A histidine in a loop of a cupin domain-containing protein from Alphaproteobacteria was the landmark of this binding site. Its ring offered both a flat surface for packing and nitrogens for hydrogen bonding, and a 94-residue minibinder was modelled with a helix lying across it. Every structure and binding outcome described here was predicted by computation, and none was measured.

Target sequence: MTVAAKSEIQIDNDEVRVTEWRLPPGSATGHHTHGMDYVVVPMADGEMTIVAPDGTRSLAQLKTGRSYARKAGVQHDVRNESTAEIVFLEIELKA

Starting binder sequence: NSEEEKKRIRRQYYINSLKEIIIYAKERKGGVFGDRKKDFEKLLKQVENDEVTDKEIKKELKKLYKKAKKRVKKEPTKANKYAAAYLNIILKMP

The predicted pose of the binder on its target:
């Protein structure tokens, strides 16, 4: 049984939604679809496992404060297979 | 096996997409998501309880997508555009 990732919406207005994600070791977001373009801001150094819809796995390295952007339509499951808590902000850009 | 795994993953996408739609609908009135929030809540419960097939889920989402497209044509608000775009992404899932 996979532990669910924790989320908290910090801002939700007409322009942006900001969600803090906390993934304890062994947790996962579950397979989900992003409906908005978004920015990720890592809040701690870490390593995420990204699982594509076809099961293909890749590793993403998170560096505190090193933001990156993704487009609407991304589909994945984000898992923490490391021993440290993963924490990032997700800033979704409303169209 | 592979087909069972594909179905399990597809169900996760449906569940998490429906949850996202309901969150959006709580915060935004109007549009297909706002006006039909109860329809999405019902579908989510049916999917979670294994009461509907993938074909039935897709059929319901297609119906809602057609409504969303019609509303964009009549009134191209942000809510109407987002509903059409998001449902389109979900329906194109492999």
């Amino acid at each position: 049984m996979t532990v669910a990732a924790k989320s908290e919406i910090q801002i939700d207005n007409d322009e942006v939604r900001v969600t803090e994600w906390r993934l304890p070791p062994g947790s996962a977001t579950g397979h989900h679809t992003h409906g908005m373009d978004y920015v990720v801001v890592p809040m701690a150094d870490g390593e995420m496992t990204i699982v594509a819809p076809d099961g293909t796995r890749s590793l993403a390295q998170l560096k505190t404060g090193r933001s990156y952007a993704r487009k609407a339509g991304v589909q994945h499951d984000v898992r923490n297979e490391s021993t440290a808590e993963i924490v990032f902000l997700e800033i979704e850009l409303k169209a | 096996n592979s087909e069972e795994e594909k179905k399990r993953i597809r169900r996760q996408y449906y569940i998490n997409s429906l949850k996202e739609i309901i969150i959006y609908a709580k915060e935004r009135k109007g549009g297909v998501f706002g006006d039909r929030k109860k329809d999405f809540e019902k579908l989510l419960k049916q999917v979670e309880n294994d009461e509907v097939t993938d074909k039935e889920i897709k059929k319901e989402l297609k119906k809602l997508y057609k409504k969303a497209k019609k509303r964009v044509k009549k009134e191209p608000t942000k809510a109407n555009k987002y509903a059409a775009a998001y449902l389109n992404i979900i329906l194109k899932m492999p």

The histidine was target H31. Binder helix 1 gathered I9, Q12, Y13 and N16 around it, then ran on toward target R17, M36 and D12. Binder helix 4 laid Y82, Y86 and I89 along the target stretch from T33 to M36. Each step made one change to the binder and was compared with the parent, meaning the best design up to that point.

## Step 1: Q12E

With Q12E built in, the binder was predicted to be about as tight a partner as the parent. The helix 1 glutamine had rested on target H31 and hydrogen-bonded to its backbone. Glutamate did the same and also touched target G30, but brought its negative charge near target D77. Gain and cost may have cancelled, and Q12 stayed.

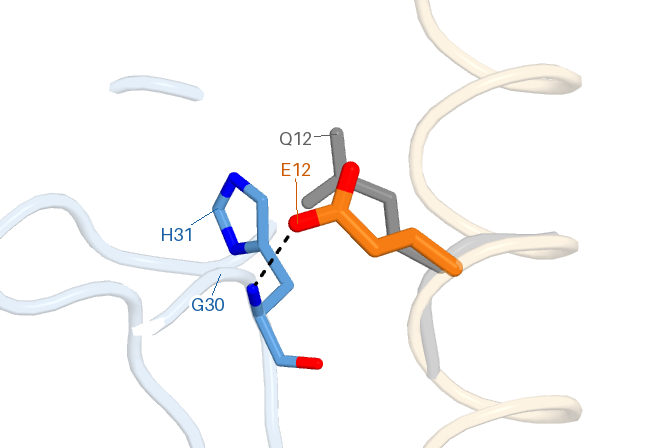
Q12E is shown with the old side chain in gray, the new one in orange, and target G30 and H31 in blue. Here and below, any dashes link polar atoms that lie close in one sampled model; the text counts only contacts that most of the models share.

## Step 2: I9R

In modelled binding, I9R made the design far inferior to the parent. The helix 1 isoleucine had leaned against target H31, whereas the arginine variant could not be placed reliably on the target. A compact nonpolar group probably suited this spot better than a long, charged one.

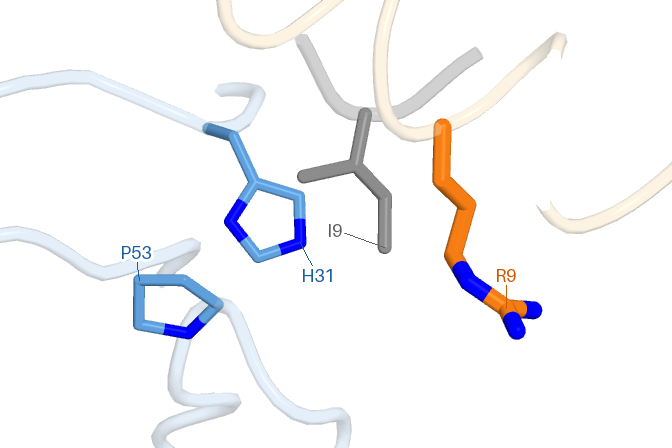
I9R is shown beside target H31 and P53.

## Step 3: Y13N

Y13N lowered the computed affinity. From helix 1, the tyrosine had nestled among target H31, H32, P53 and Q75, hydrogen-bonding to H31 and to the backbone of H76. Asparagine gave no dependable binding arrangement. Although it can form hydrogen bonds, it presumably lacked the reach and surface to replace the ring.

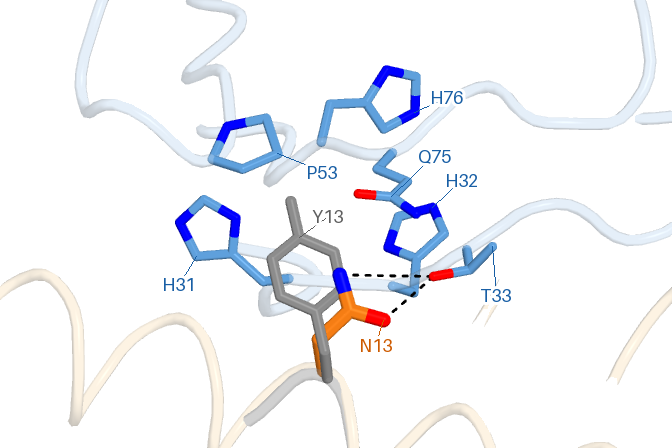
Y13N is shown among target H31, H32, T33, P53, Q75 and H76.

## Step 4: M93H

Carrying M93H, the binder was expected to hold the target about as well as before. Methionine in this binder loop only grazed target Q75, and so did histidine. Such a marginal contact apparently gave the side chain's chemistry little influence, and M93 was retained.

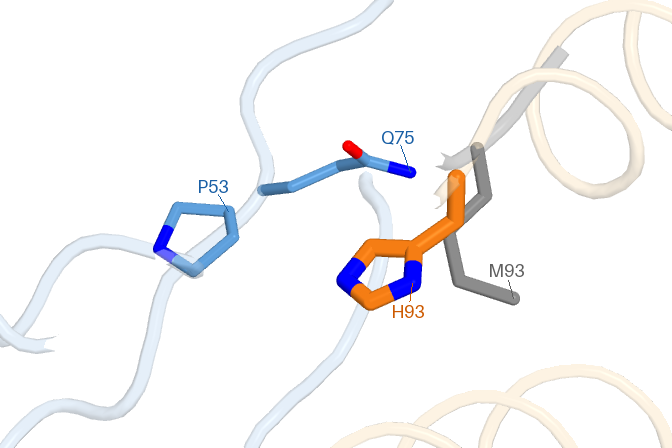
M93H is shown near target P53 and Q75.

## Step 5: Y13L

Y13L put the design far below the parent in predicted binding. The tyrosine's contacts around target H31 gave way to an uncertain placement of the binder. Leucine is hydrophobic but has neither a flat ring nor a hydroxyl, which suggested that nonpolar bulk alone was insufficient here.

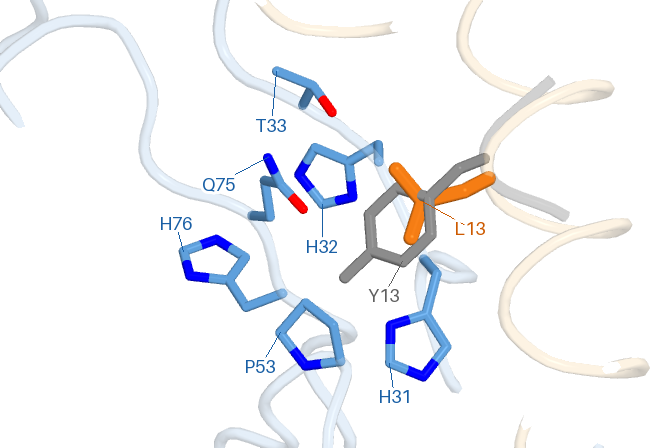
Y13L is shown with target H31, H32, T33, P53, Q75 and H76.

## Step 6: S17D

With S17D, computed affinity improved greatly. The helix 1 serine had scarcely reached target T33. Aspartate settled against that threonine and hydrogen-bonded to both its side chain and its backbone. A carboxylate extends farther than a serine hydroxyl and accepts hydrogen bonds on either oxygen, which probably turned a glancing contact into an anchor. This variant became the parent.

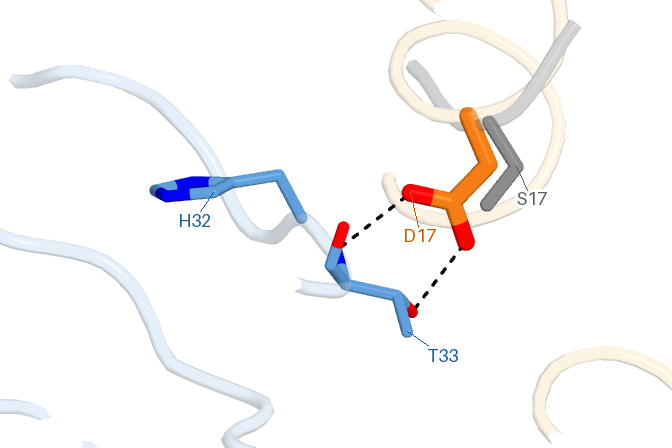
S17D is shown beside target H32 and T33.

## Step 7: D17G

Once D17G was introduced, the binder was predicted to be a far looser partner. Glycine removed the side chain that had bonded to target T33, and no trustworthy complex emerged. Its flexibility may also have destabilized helix 1.

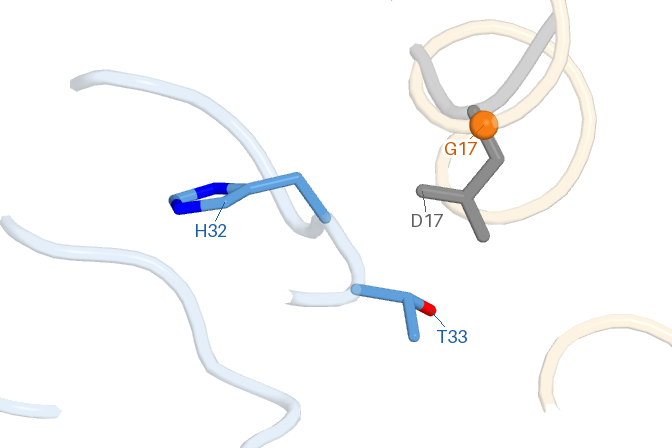
D17G is shown with target H32 and T33, the variant overlaid on the parent's pose.

## Step 8: Y13I

For modelled binding, Y13I was inferior to the parent. Of the tyrosine's contacts, isoleucine kept only the packing against target H31. Elsewhere, binder Q12 reached target G30 and binder R28 formed a salt bridge with target D14, but these additions apparently could not repay the lost packing and hydrogen bonds.

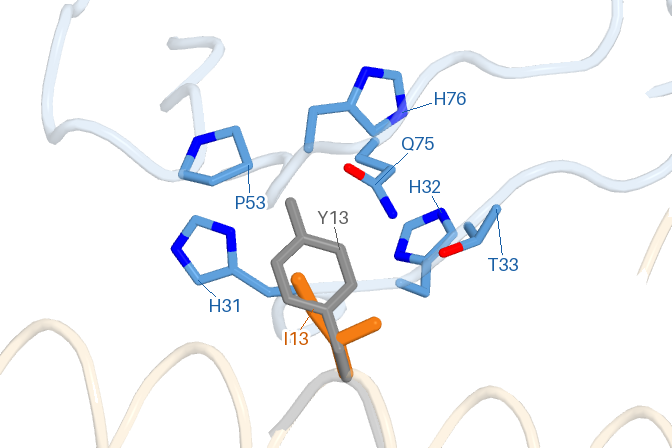
Y13I is shown among target H31, H32, T33, P53, Q75 and H76.

## Step 9: Y82L

Y82L reduced the predicted affinity. This helix 4 tyrosine had covered target G35 and M36, while leucine met only M36. Glycine leaves backbone exposed for a broad ring to lie on, so losing that cover was a plausible cause. A salt bridge from binder R28 to target D14 appeared again without rescuing the variant.

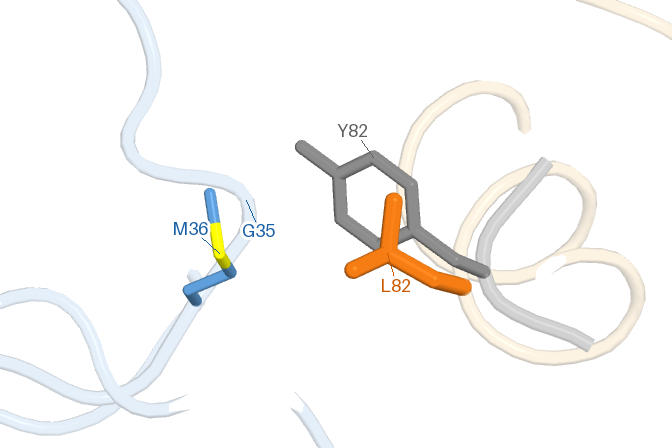
Y82L is shown beside target G35 and M36.

## Step 10: E20Y

With E20Y in place, the binder was expected to grip the target more loosely. The helix 1 glutamate had formed a salt bridge with target R17 while sitting near the negative target E92. Tyrosine lay against E92 and hydrogen-bonded to it, but gave up the bridge. The charge pair seemed to be worth more than the new contacts and the relief from repulsion together.

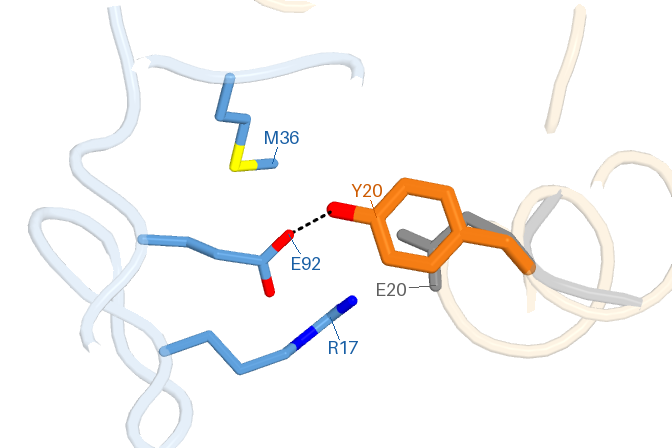
E20Y is shown with target R17, M36 and E92.

## Step 11: R28W

R28W left the design on par with the parent in computed binding. The arginine, in a binder loop, had been near the similarly positive target K94. Tryptophan removed that charge but found no lasting contact with the target, so its large ring apparently went unused. R28 stayed.

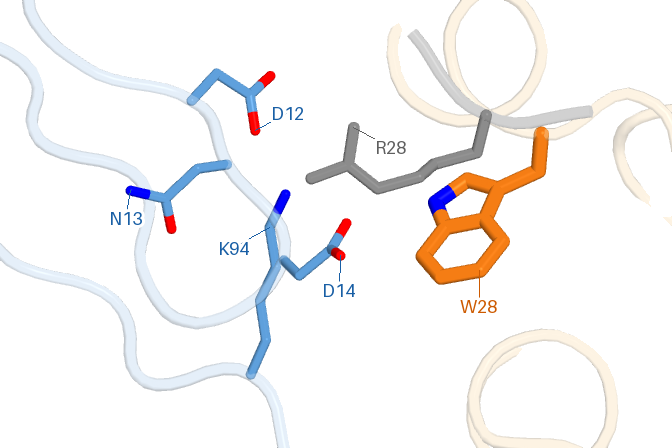
R28W is shown with target D12, N13, D14 and K94.

## Step 12: D17V

After D17V, predicted affinity fell sharply. Valine's side chain could not reproduce aspartate's hydrogen bonds to target T33, and the binder's position became uncertain. Taken with serine and glycine, this suggested that the position needed a polar group long enough to engage the threonine.

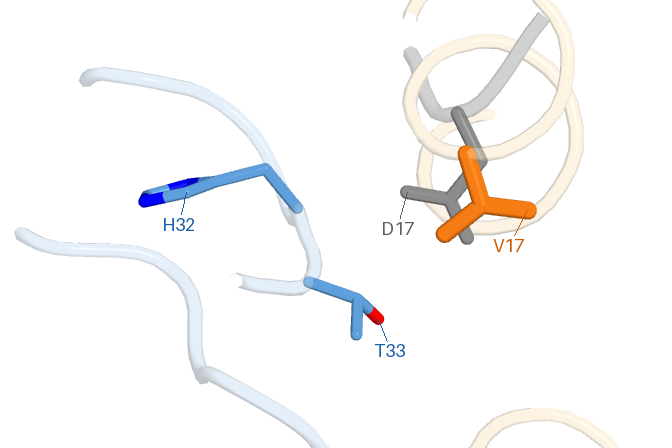
D17V is shown beside target H32 and T33.

## Step 13: Y13W

Y13W made the binder a much looser partner in the prediction. No reliable arrangement replaced the tyrosine's fit among target H31, H32, P53 and Q75. Tryptophan is aromatic too, but its larger ring system and missing hydroxyl probably matched this surface poorly.

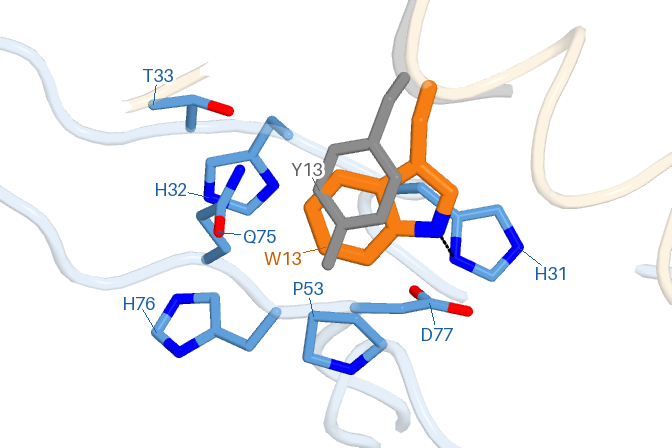
Y13W is shown among target H31, H32, T33, P53, Q75, H76 and D77.

## Step 14: N1M

In modelled binding, N1M made the design superior to the parent. Asparagine at the binder's amino terminus had made no persistent target contact, whereas methionine rested against target D54. The longer, flexible side chain may have added a little packing at the rim of the site. M1 was carried forward with D17.

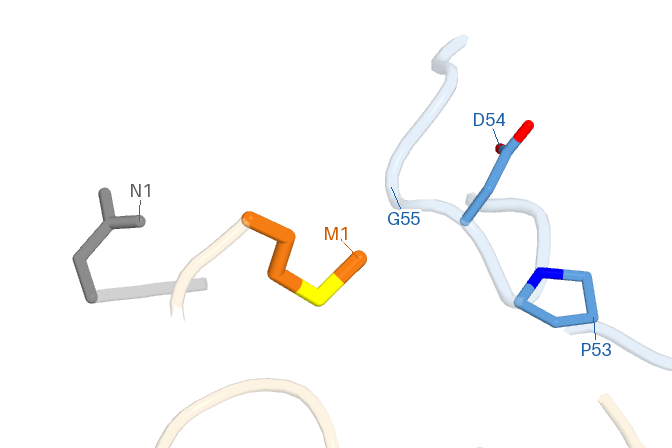
N1M is shown with target P53, D54 and G55, the old binder overlaid on the new pose.

## Step 15: E27V

E27V raised the computed affinity. At the end of helix 1, glutamate had pressed against target D12, bringing negative charges together. Valine preserved the packing without the charge, so relief of repulsion was the likely explanation. V27 joined M1 and D17 in the parent.

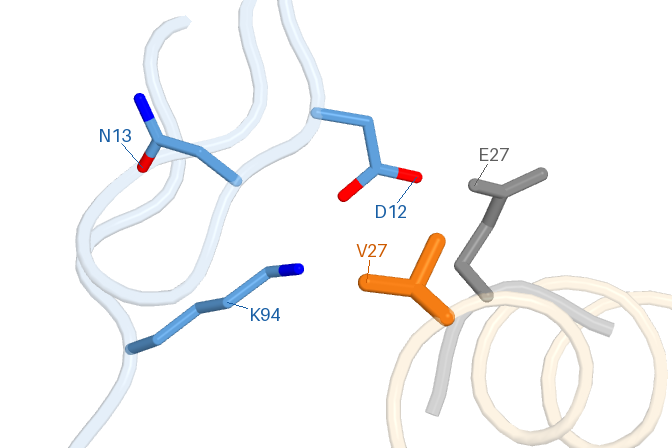
E27V is shown with target D12, N13 and K94.

## Step 16: Y13H

Given Y13H, the binder was predicted to hold the target far less tightly. Histidine still touched target H31, H32 and Q75 and gained a hydrogen bond to T33. However, it lost the contact with P53 and the hydrogen bonds to H31 and the H76 backbone. The smaller ring presumably could not span the site as tyrosine had.

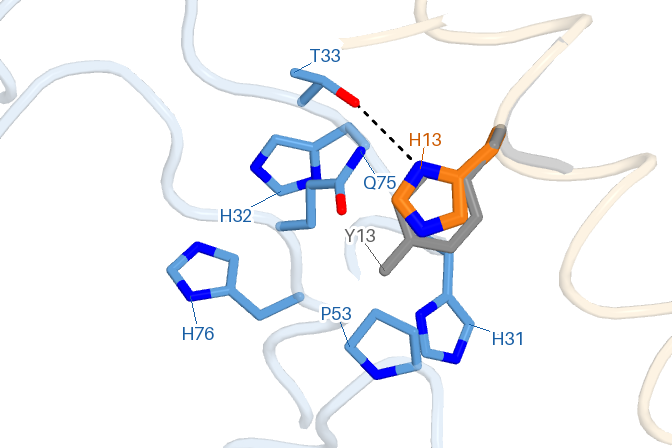
Y13H is shown among target H31, H32, T33, P53, Q75 and H76.

## Step 17: Y13V

Y13V left the design far behind the parent in expected binding. Valine touched only target H31 and Q75 and made none of tyrosine's hydrogen bonds. Binder I9 now met target P53, and binder M93 lay against target Q75, but this scattered packing seemed a poor substitute for the ring.

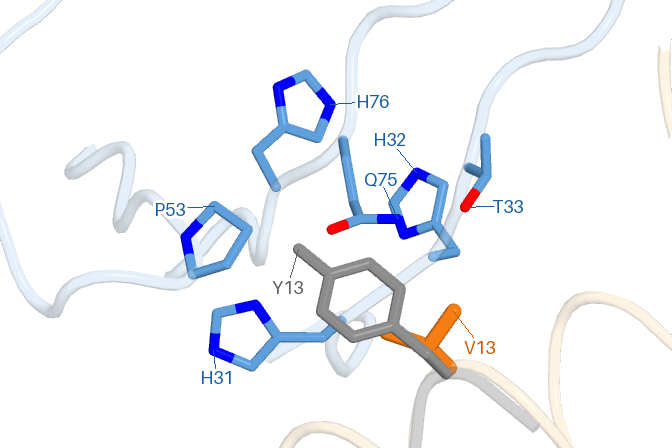
Y13V is shown with target H31, H32, T33, P53, Q75 and H76.

## Step 18: Y86I

With Y86I, modelled affinity dropped steeply. The helix 4 tyrosine had lain over target T33 and G35 and hydrogen-bonded to the T33 backbone. The isoleucine variant had no well-defined placement, possibly because a short, branched side chain supplied neither the flat surface nor the hydroxyl.

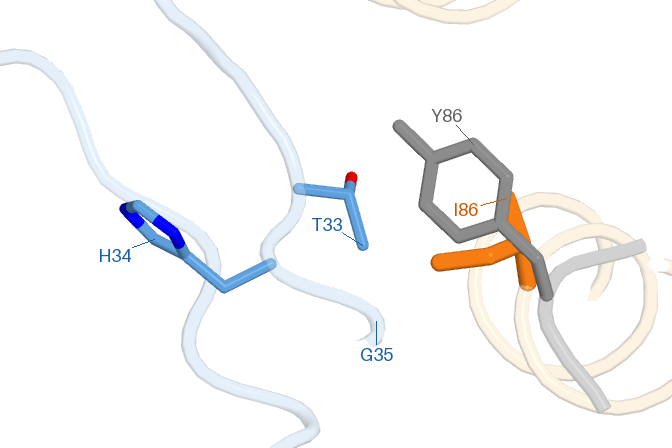
Y86I is shown beside target T33, H34 and G35.

## Step 19: Y13Q

Bearing Y13Q, the binder was expected to be a far weaker partner. Glutamine retained packing with target H31, H32 and Q75, but lost P53 and the tyrosine's hydrogen bonds. Binder Q12 gained contact with target G30, to little apparent effect. A flexible amide seemed unable to stand in for a hydroxyl held on a rigid ring.

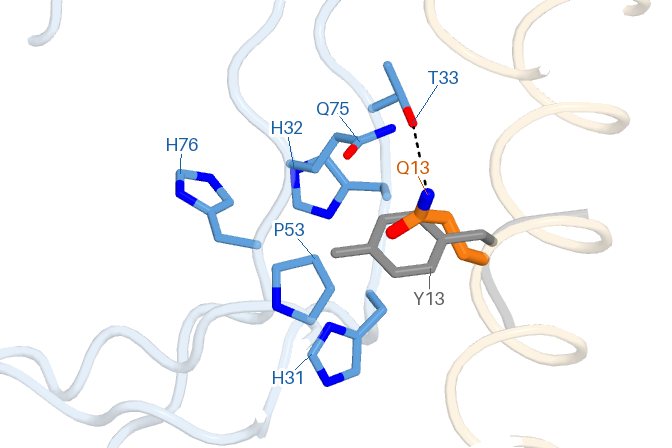
Y13Q is shown among target H31, H32, T33, P53, Q75 and H76.

## What the predictions favored

The best design was N1M+S17D+E27V, which was predicted to bind far better than the starting binder and had a confidently modelled interface.

Final binder sequence: MSEEEKKRIRRQYYINDLKEIIIYAKVRKGGVFGDRKKDFEKLLKQVENDEVTDKEIKKELKKLYKKAKKRVKKEPTKANKYAAAYLNIILKMP

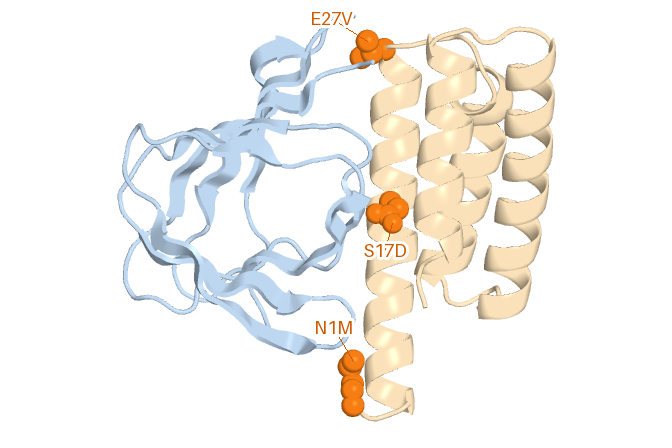
The whole final complex is shown with the target in pale blue, the binder in pale orange, and the side chains of N1M+S17D+E27V as orange spheres.

The predictions favored a binder that combined packing with hydrogen bonds along target H31 to M36. Aspartate at binder position 17, engaging target T33, gave the largest gain. Tyrosine at binder position 13 outperformed every replacement tried, whether aliphatic, polar or aromatic, probably because it both filled the surface around target H31 and reached the H76 backbone. On helix 4, tyrosines at 82 and 86 were preferred to the aliphatic residues tried over target G35.

Around this core, the models favored binder isoleucine at 9 against target H31, glutamate at 20 paired with target R17, uncharged valine at 27 beside target D12, and methionine at 1 against target D54. The changes tried at binder positions 12, 28 and 93 mattered little. The predictions argued against replacing Y13, Y82 or Y86 in the binder, stripping the hydrogen bonds from its position 17, putting arginine at its position 9, giving up the salt bridge to target R17, or setting a negative charge against target D12.